Side-chain swaps in a minibinder against DivK

The target was the polar-differentiation response regulator DivK from Bacteroidota.

Target sequence: MNYSGKTALIADDDNYSAYLLSALLKRIGFDSIIVENGIQAVDTCRQHPEISLIMMDLSMPEMNGIEATKVIKSFMPEITIIAQTAYSIFGDKEKTIEAGCNAYLSKPIDKDELYAAIDRLIK

Starting binder: DLREKKRKLAEELIRQLVPDSDGGEEKFEEILEQLDSKLDEKIEIAEESGVDDPKASMQVFVEMVMEQIDEALQ

All structures and binding changes described here were computed predictions, with nothing measured in the lab.

The first design, Q16T, made the binder far worse at binding the target in the prediction. The glutamine, on the binder's first helix, had hydrogen-bonded to the backbone of target I109 and K111 and rested against D110 and K111. Threonine kept none of this and met target L24 instead, while binder L9 lost touch with target L20. Threonine is polar too, but probably too short to reach that backbone. The starting sequence remained the current lead.

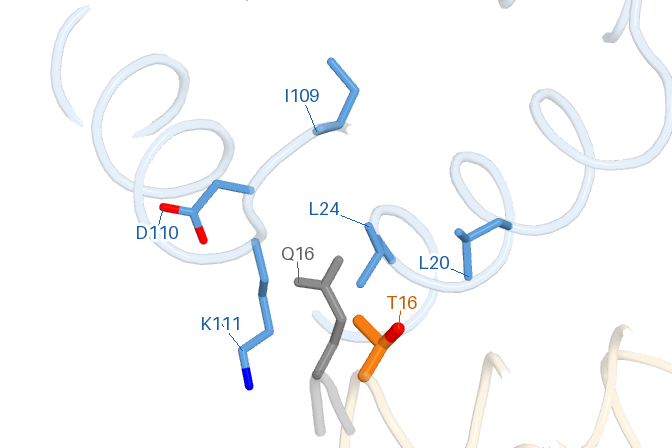
Q16T beside target L24, I109, D110 and K111, with the old side chain in gray, the new one in orange and target residues in blue. The close-ups each come from a single predicted structure, whose polar contacts are dashed; the text follows the consensus of the predictions, so the two can differ.

Q16V rendered the binder less potent at binding in the model. Valine lay against target L24 and K111, with a hydrogen bond to K111 through its own backbone, but its side chain could not replace glutamine's bonds. Binder L9 again left target L20, and binder Q59 left target Y19. The failure of both short, branched residues suggested that position 16 needed length as well as a polar tip.

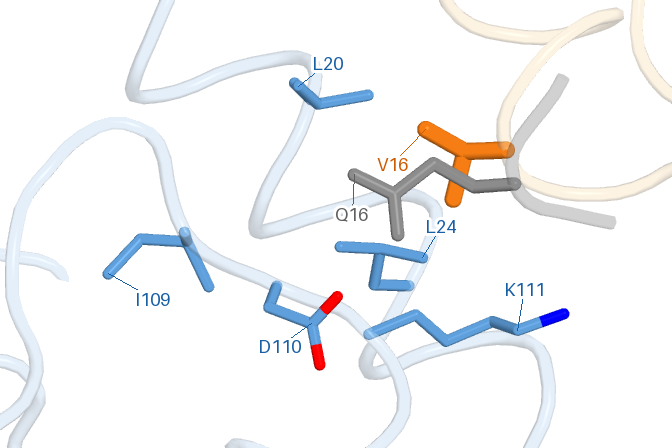
Q16V with target L24, I109, D110 and K111.

With V62Y, the binder was predicted to grip the target worse. Valine, on the third helix, had only grazed target Y19 and A23, and tyrosine made fuller contact with both. However, binder Q16 no longer rested against target D110 and K111, despite a new backbone hydrogen bond to K111, and binder L9 came off target L20. The large ring may have shifted how the first helix sat.

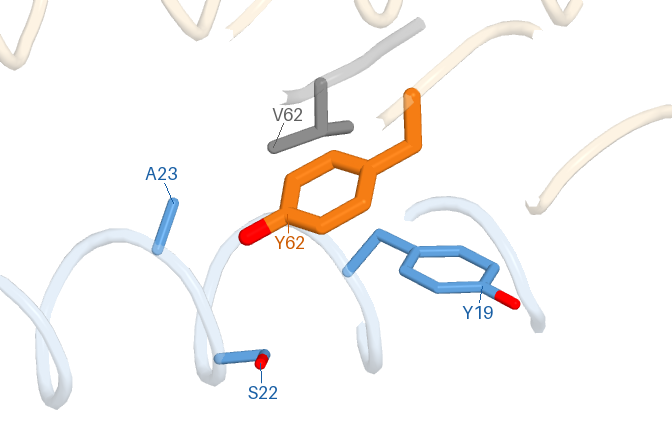
V62Y with target Y19, S22 and A23.

Following E12D, the binder was expected to bind about as strongly as before. The glutamate, on the first helix, had leaned on target L20, whereas the shorter aspartate hydrogen-bonded to target Y16. Binder Q59 also lost contact with target Y19. It looked like an even trade, and the current lead kept E12.

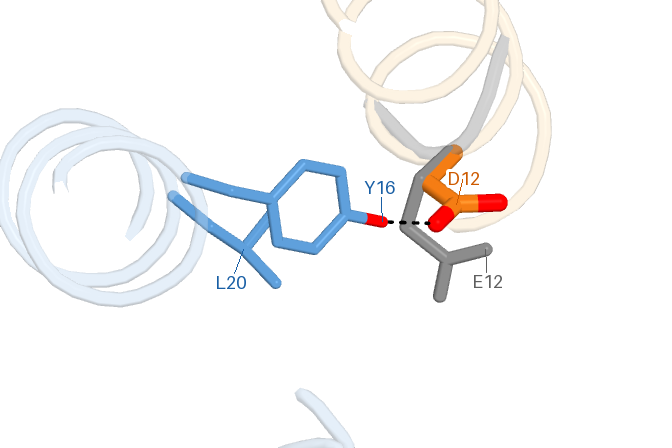
E12D with target Y16 and L20.

L9E made predicted binding far worse. Leucine, on the first helix, had nestled against target Y16 and L20, and with glutamate there the model could not place the binder reliably. That left no new contacts to interpret, but burying a charge against an aromatic ring and a leucine is usually costly.

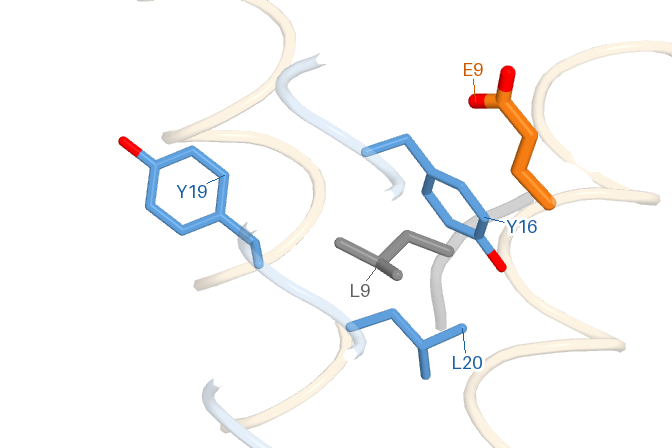
L9E with target Y16, Y19 and L20.

A10G rendered the binder more potent in the prediction, and this design became the current lead. Neither alanine nor glycine at this first-helix position touched the target consistently, so the contacts did not explain the gain. Glycine usually destabilizes a helix, which made this a poor basis for a general rule. The following designs all carried G10.

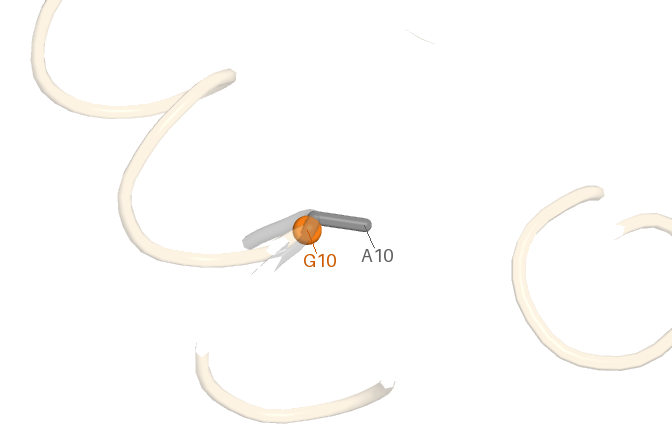
A10G, with no target residue close enough to be drawn.

With M66V, the modelled grip on the target was worse. Methionine had reached from the third helix to target A23, while valine only skimmed A23 and R27. Binder E12 picked up target Y16, but that did not compensate. The shorter side chain probably left a gap that the long, flexible methionine had filled.

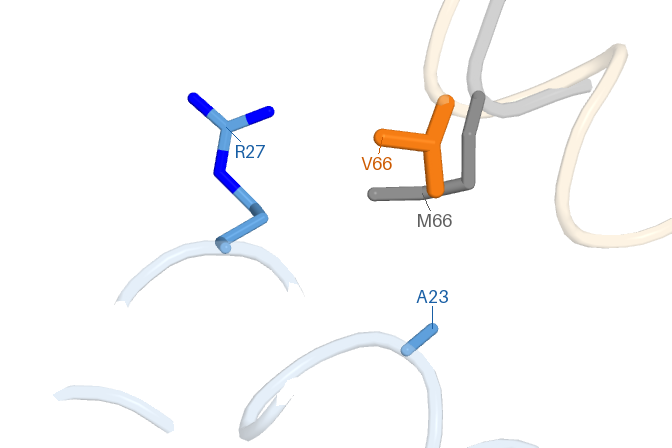
M66V with target A23 and R27.

Following V62I, the binder was predicted to bind more weakly. Like tyrosine, isoleucine pressed more fully against target Y19 and A23, and binder L13 and M66 gained contact with target A23 and R27, respectively. But the salt bridge from binder K5 to target D14 disappeared, as did the contacts of binder K55 and Q59 with target Y19. Both larger residues at position 62 thus seemed to gain local packing at the expense of the fit elsewhere.

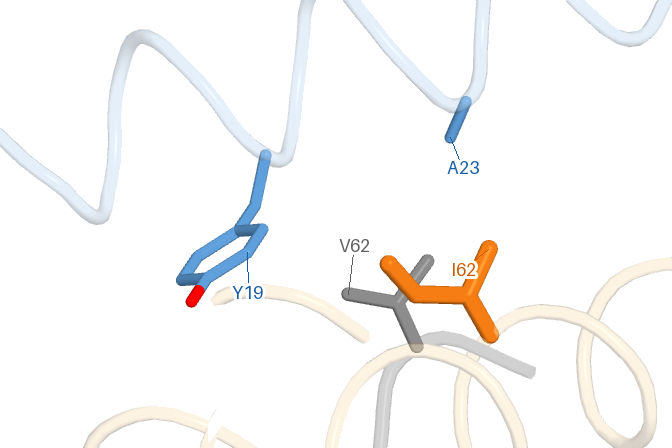
V62I with target Y19 and A23.

L9V made the binder a worse partner for the target in the model. Valine held on to target Y16 but lost L20. Binder L13 and M66 gained contact with target A23 and R27, while binder K55 and Q59 let go of target Y19. Being hydrophobic was apparently not enough at position 9, where leucine had the reach to span both Y16 and L20.

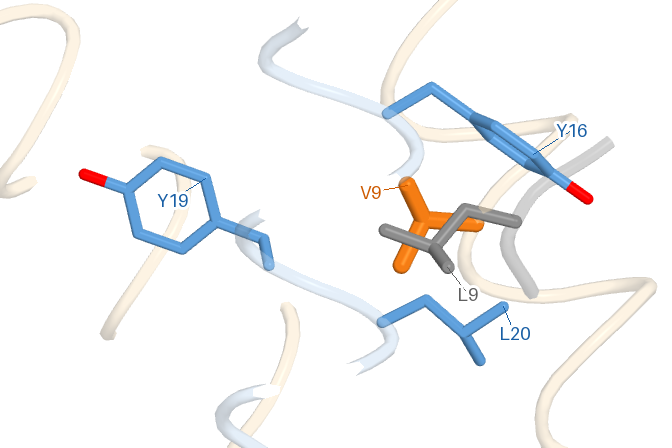
L9V with target Y16, Y19 and L20.

L2F left the binder neither more nor less potent in the prediction. Neither residue, at the very start of the first helix, had a lasting contact with the target, so the ring presumably had nothing to contribute. The current lead kept L2.

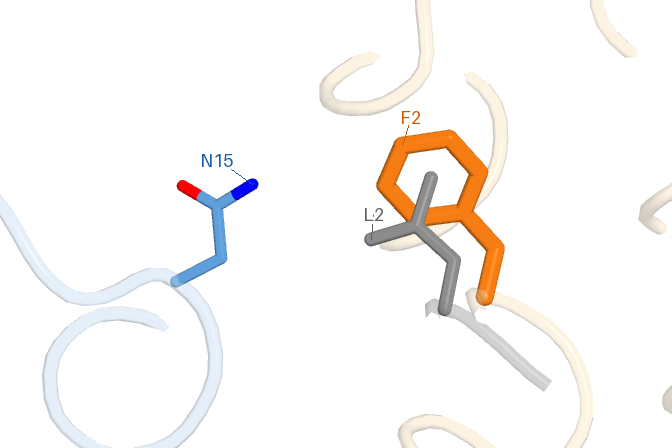
L2F with target N15.

With M58H, the predicted grip stayed about the same. Methionine, on the third helix, had lain against target Y19, and histidine kept that contact while adding target N15. Binder E12 gained target Y16, but binder K5 lost its salt bridge to target D14 and binder Q59 lost target Y19. A ring was tolerated here, with gains and losses perhaps cancelling, and the swap was not kept.

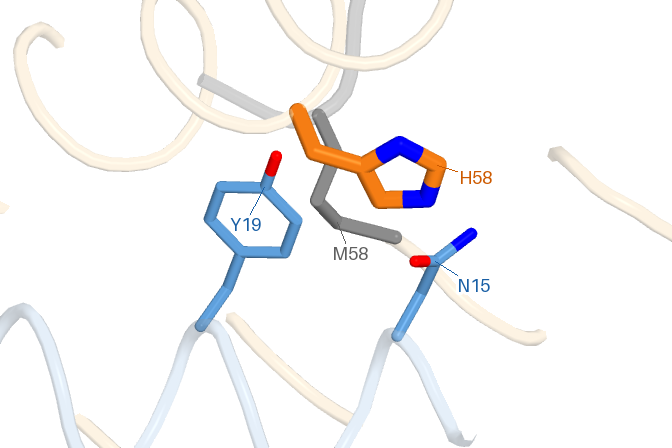
M58H with target N15 and Y19.

Following L17F, computed binding was about as strong as before. Leucine, on the first helix, had sat against target R27 and K111, whose long side chains offer nonpolar surface below their charged tips. Phenylalanine kept both and reached target L24 too. Binder E12 gained target Y16, while binder L13 slipped off target L20. There seemed to be room for the ring but no net benefit, so L17 stayed.

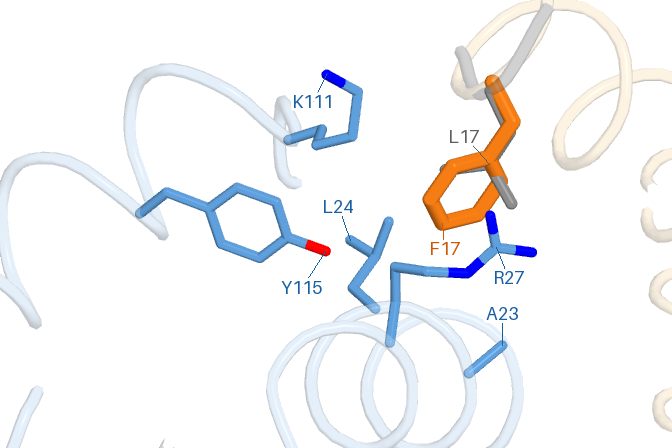
L17F with target L24, R27 and K111.

L9Q made the binder bind far worse in the prediction. As with glutamate, leucine's contacts with target Y16 and L20 gave way to a complex too uncertain to interpret. Glutamine is neutral, so charge alone could not account for both results. Polarity was the likelier problem, especially as the nonpolar valine had cost less.

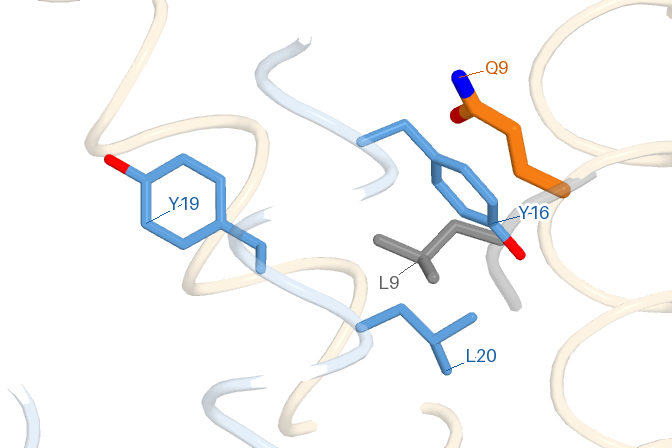
L9Q with target Y16, Y19 and L20.

K8A rendered the binder no more and no less potent in the model. Alanine touched target Y16 from the first helix just as lysine had, and binder E12 and M66 gained contact with target Y16 and R27, respectively. Lysine's length and charge appeared dispensable, though removing them brought no gain and the current lead kept K8.

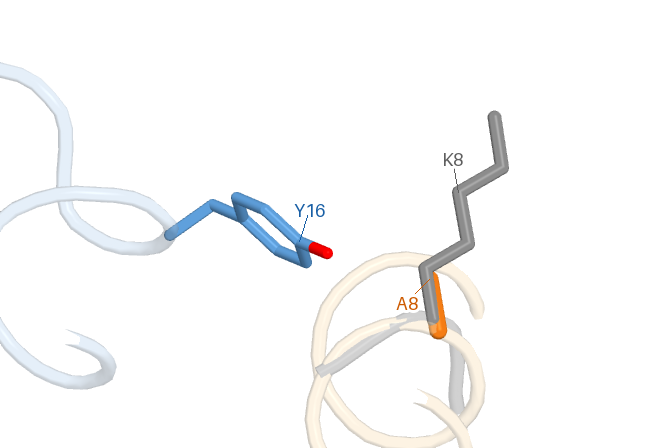
K8A with target Y16.

With M58Y, the binder was predicted to grip the target better. Tyrosine kept methionine's contact with target Y19 and extended to N15. Histidine had reached the same residues without a gain, so touching N15 was not the whole explanation. The larger ring may have covered this surface better, and unlike histidine it came with no losses elsewhere. A10G+M58Y became the current lead.

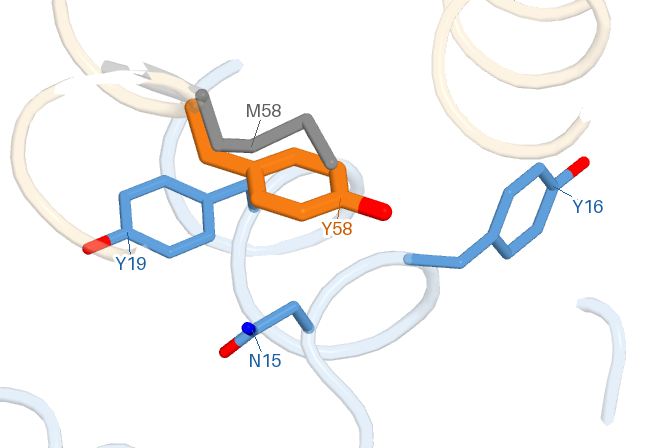
M58Y with target N15, Y16 and Y19.

Following M66F, predicted binding was weaker. In the current lead, methionine lay across target A23 and R27. Phenylalanine kept R27 but exchanged A23 for K26, and binder L17 lost target K111. Both valine and phenylalanine had given up close contact with A23, which suggested that a slender, flexible chain suited this spot better than a short or rigid one.

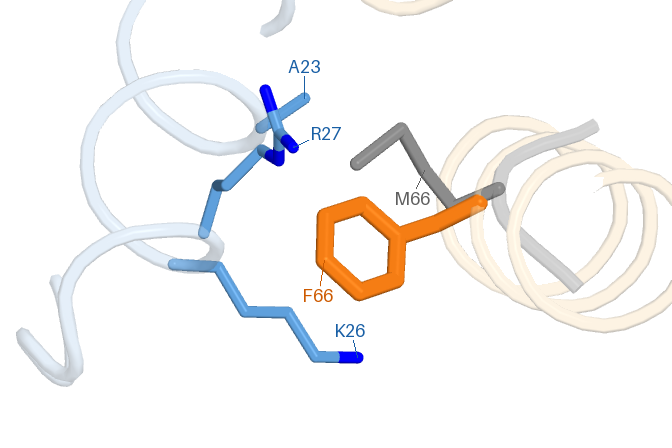
M66F with target A23, K26 and R27.

K8R made no real difference to predicted binding. Lysine only brushed target Y16 in this background, and arginine did the same, while binder K55 settled against target Y19. Together with the alanine result, this marked position 8 as a likely peripheral site. The swap was dropped.

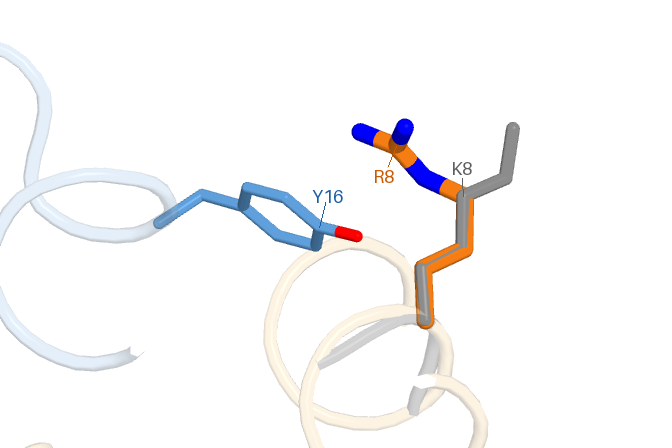
K8R with target Y16.

K55R left the binder's computed potency essentially unchanged. Lysine, on the third helix, had formed a salt bridge with target E36 and a hydrogen bond from its own backbone to target Y19. Arginine preserved both, lay against target Y19 and I34, and hydrogen-bonded to the I34 backbone. The additions brought no gain, perhaps because either positive side chain already supplied what mattered. The current lead kept K55.

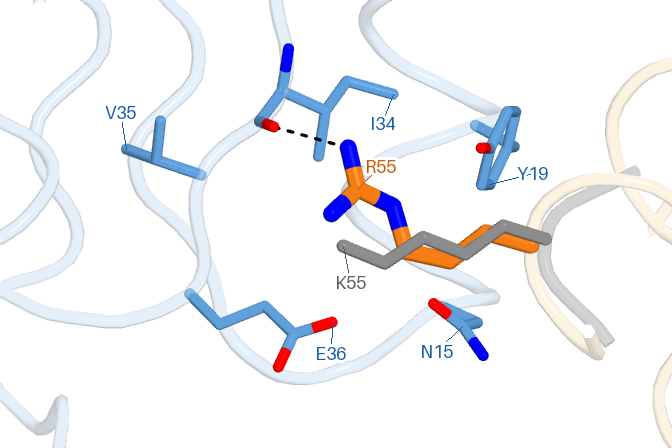
K55R with target Y19, I34 and E36.

With P54L, the binder was expected to grip about the same. Proline, on the third helix, had no consistent target contact, and leucine only just reached target N15. So glancing a touch probably added little, and this swap was not kept either.

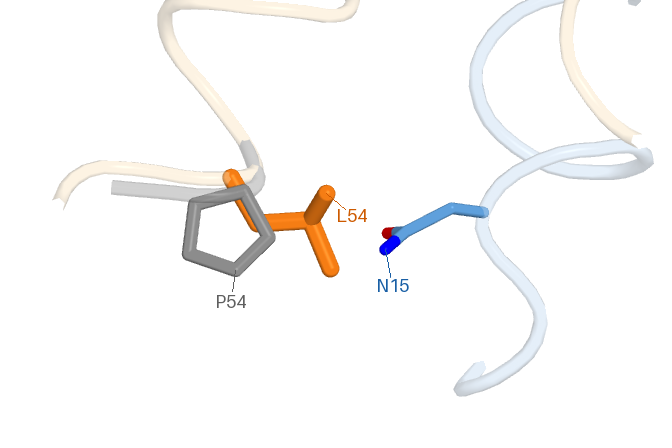
P54L with target N15.

The best design overall was A10G+M58Y, which was predicted to bind far better than the starting binder and had a confidently modelled interface.

Final binder: DLREKKRKLGEELIRQLVPDSDGGEEKFEEILEQLDSKLDEKIEIAEESGVDDPKASYQVFVEMVMEQIDEALQ

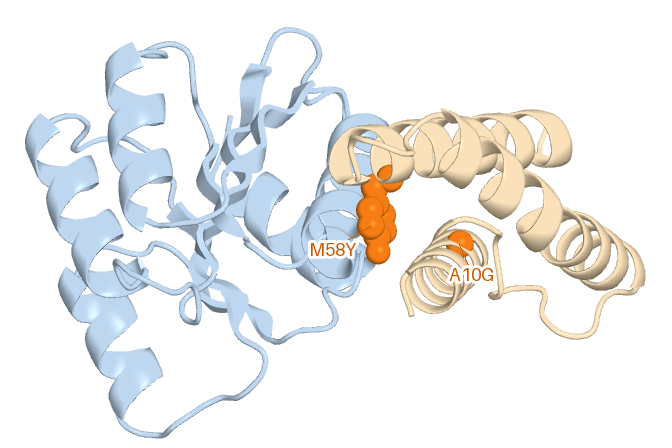
The whole final complex, with the target in pale blue, the binder in pale orange and the changed side chains at A10G and M58Y as orange spheres.

For this target, the predictions favored an interface carried by the binder's first and third helices. On the first, they favored leucine at position 9 to span target Y16 and L20, and glutamine at 16 to hydrogen-bond to the backbone of target I109 and K111. Binder E12 and L13 also covered target L20, and leucine or phenylalanine served at 17, against target R27 and K111. Glycine was preferred to alanine at 10, for no reason visible in the contacts.

On the third helix, the predictions favored tyrosine at 58 over target N15 and Y19, the small valine at 62, and flexible methionine at 66 across target A23 and R27. Lysine or arginine at 55 paired with target E36. Salt bridges from binder K5 to target D14 and binder D70 to target R27 completed the interface, though neither binder position was swapped. Positions 2, 8, 12 and 54 tolerated the swaps tried.

The predictions argued most strongly against polar or charged residues at 9 and threonine at 16. They also disfavored valine at either of those positions, added bulk at 62, and a short branched residue or a rigid ring at 66.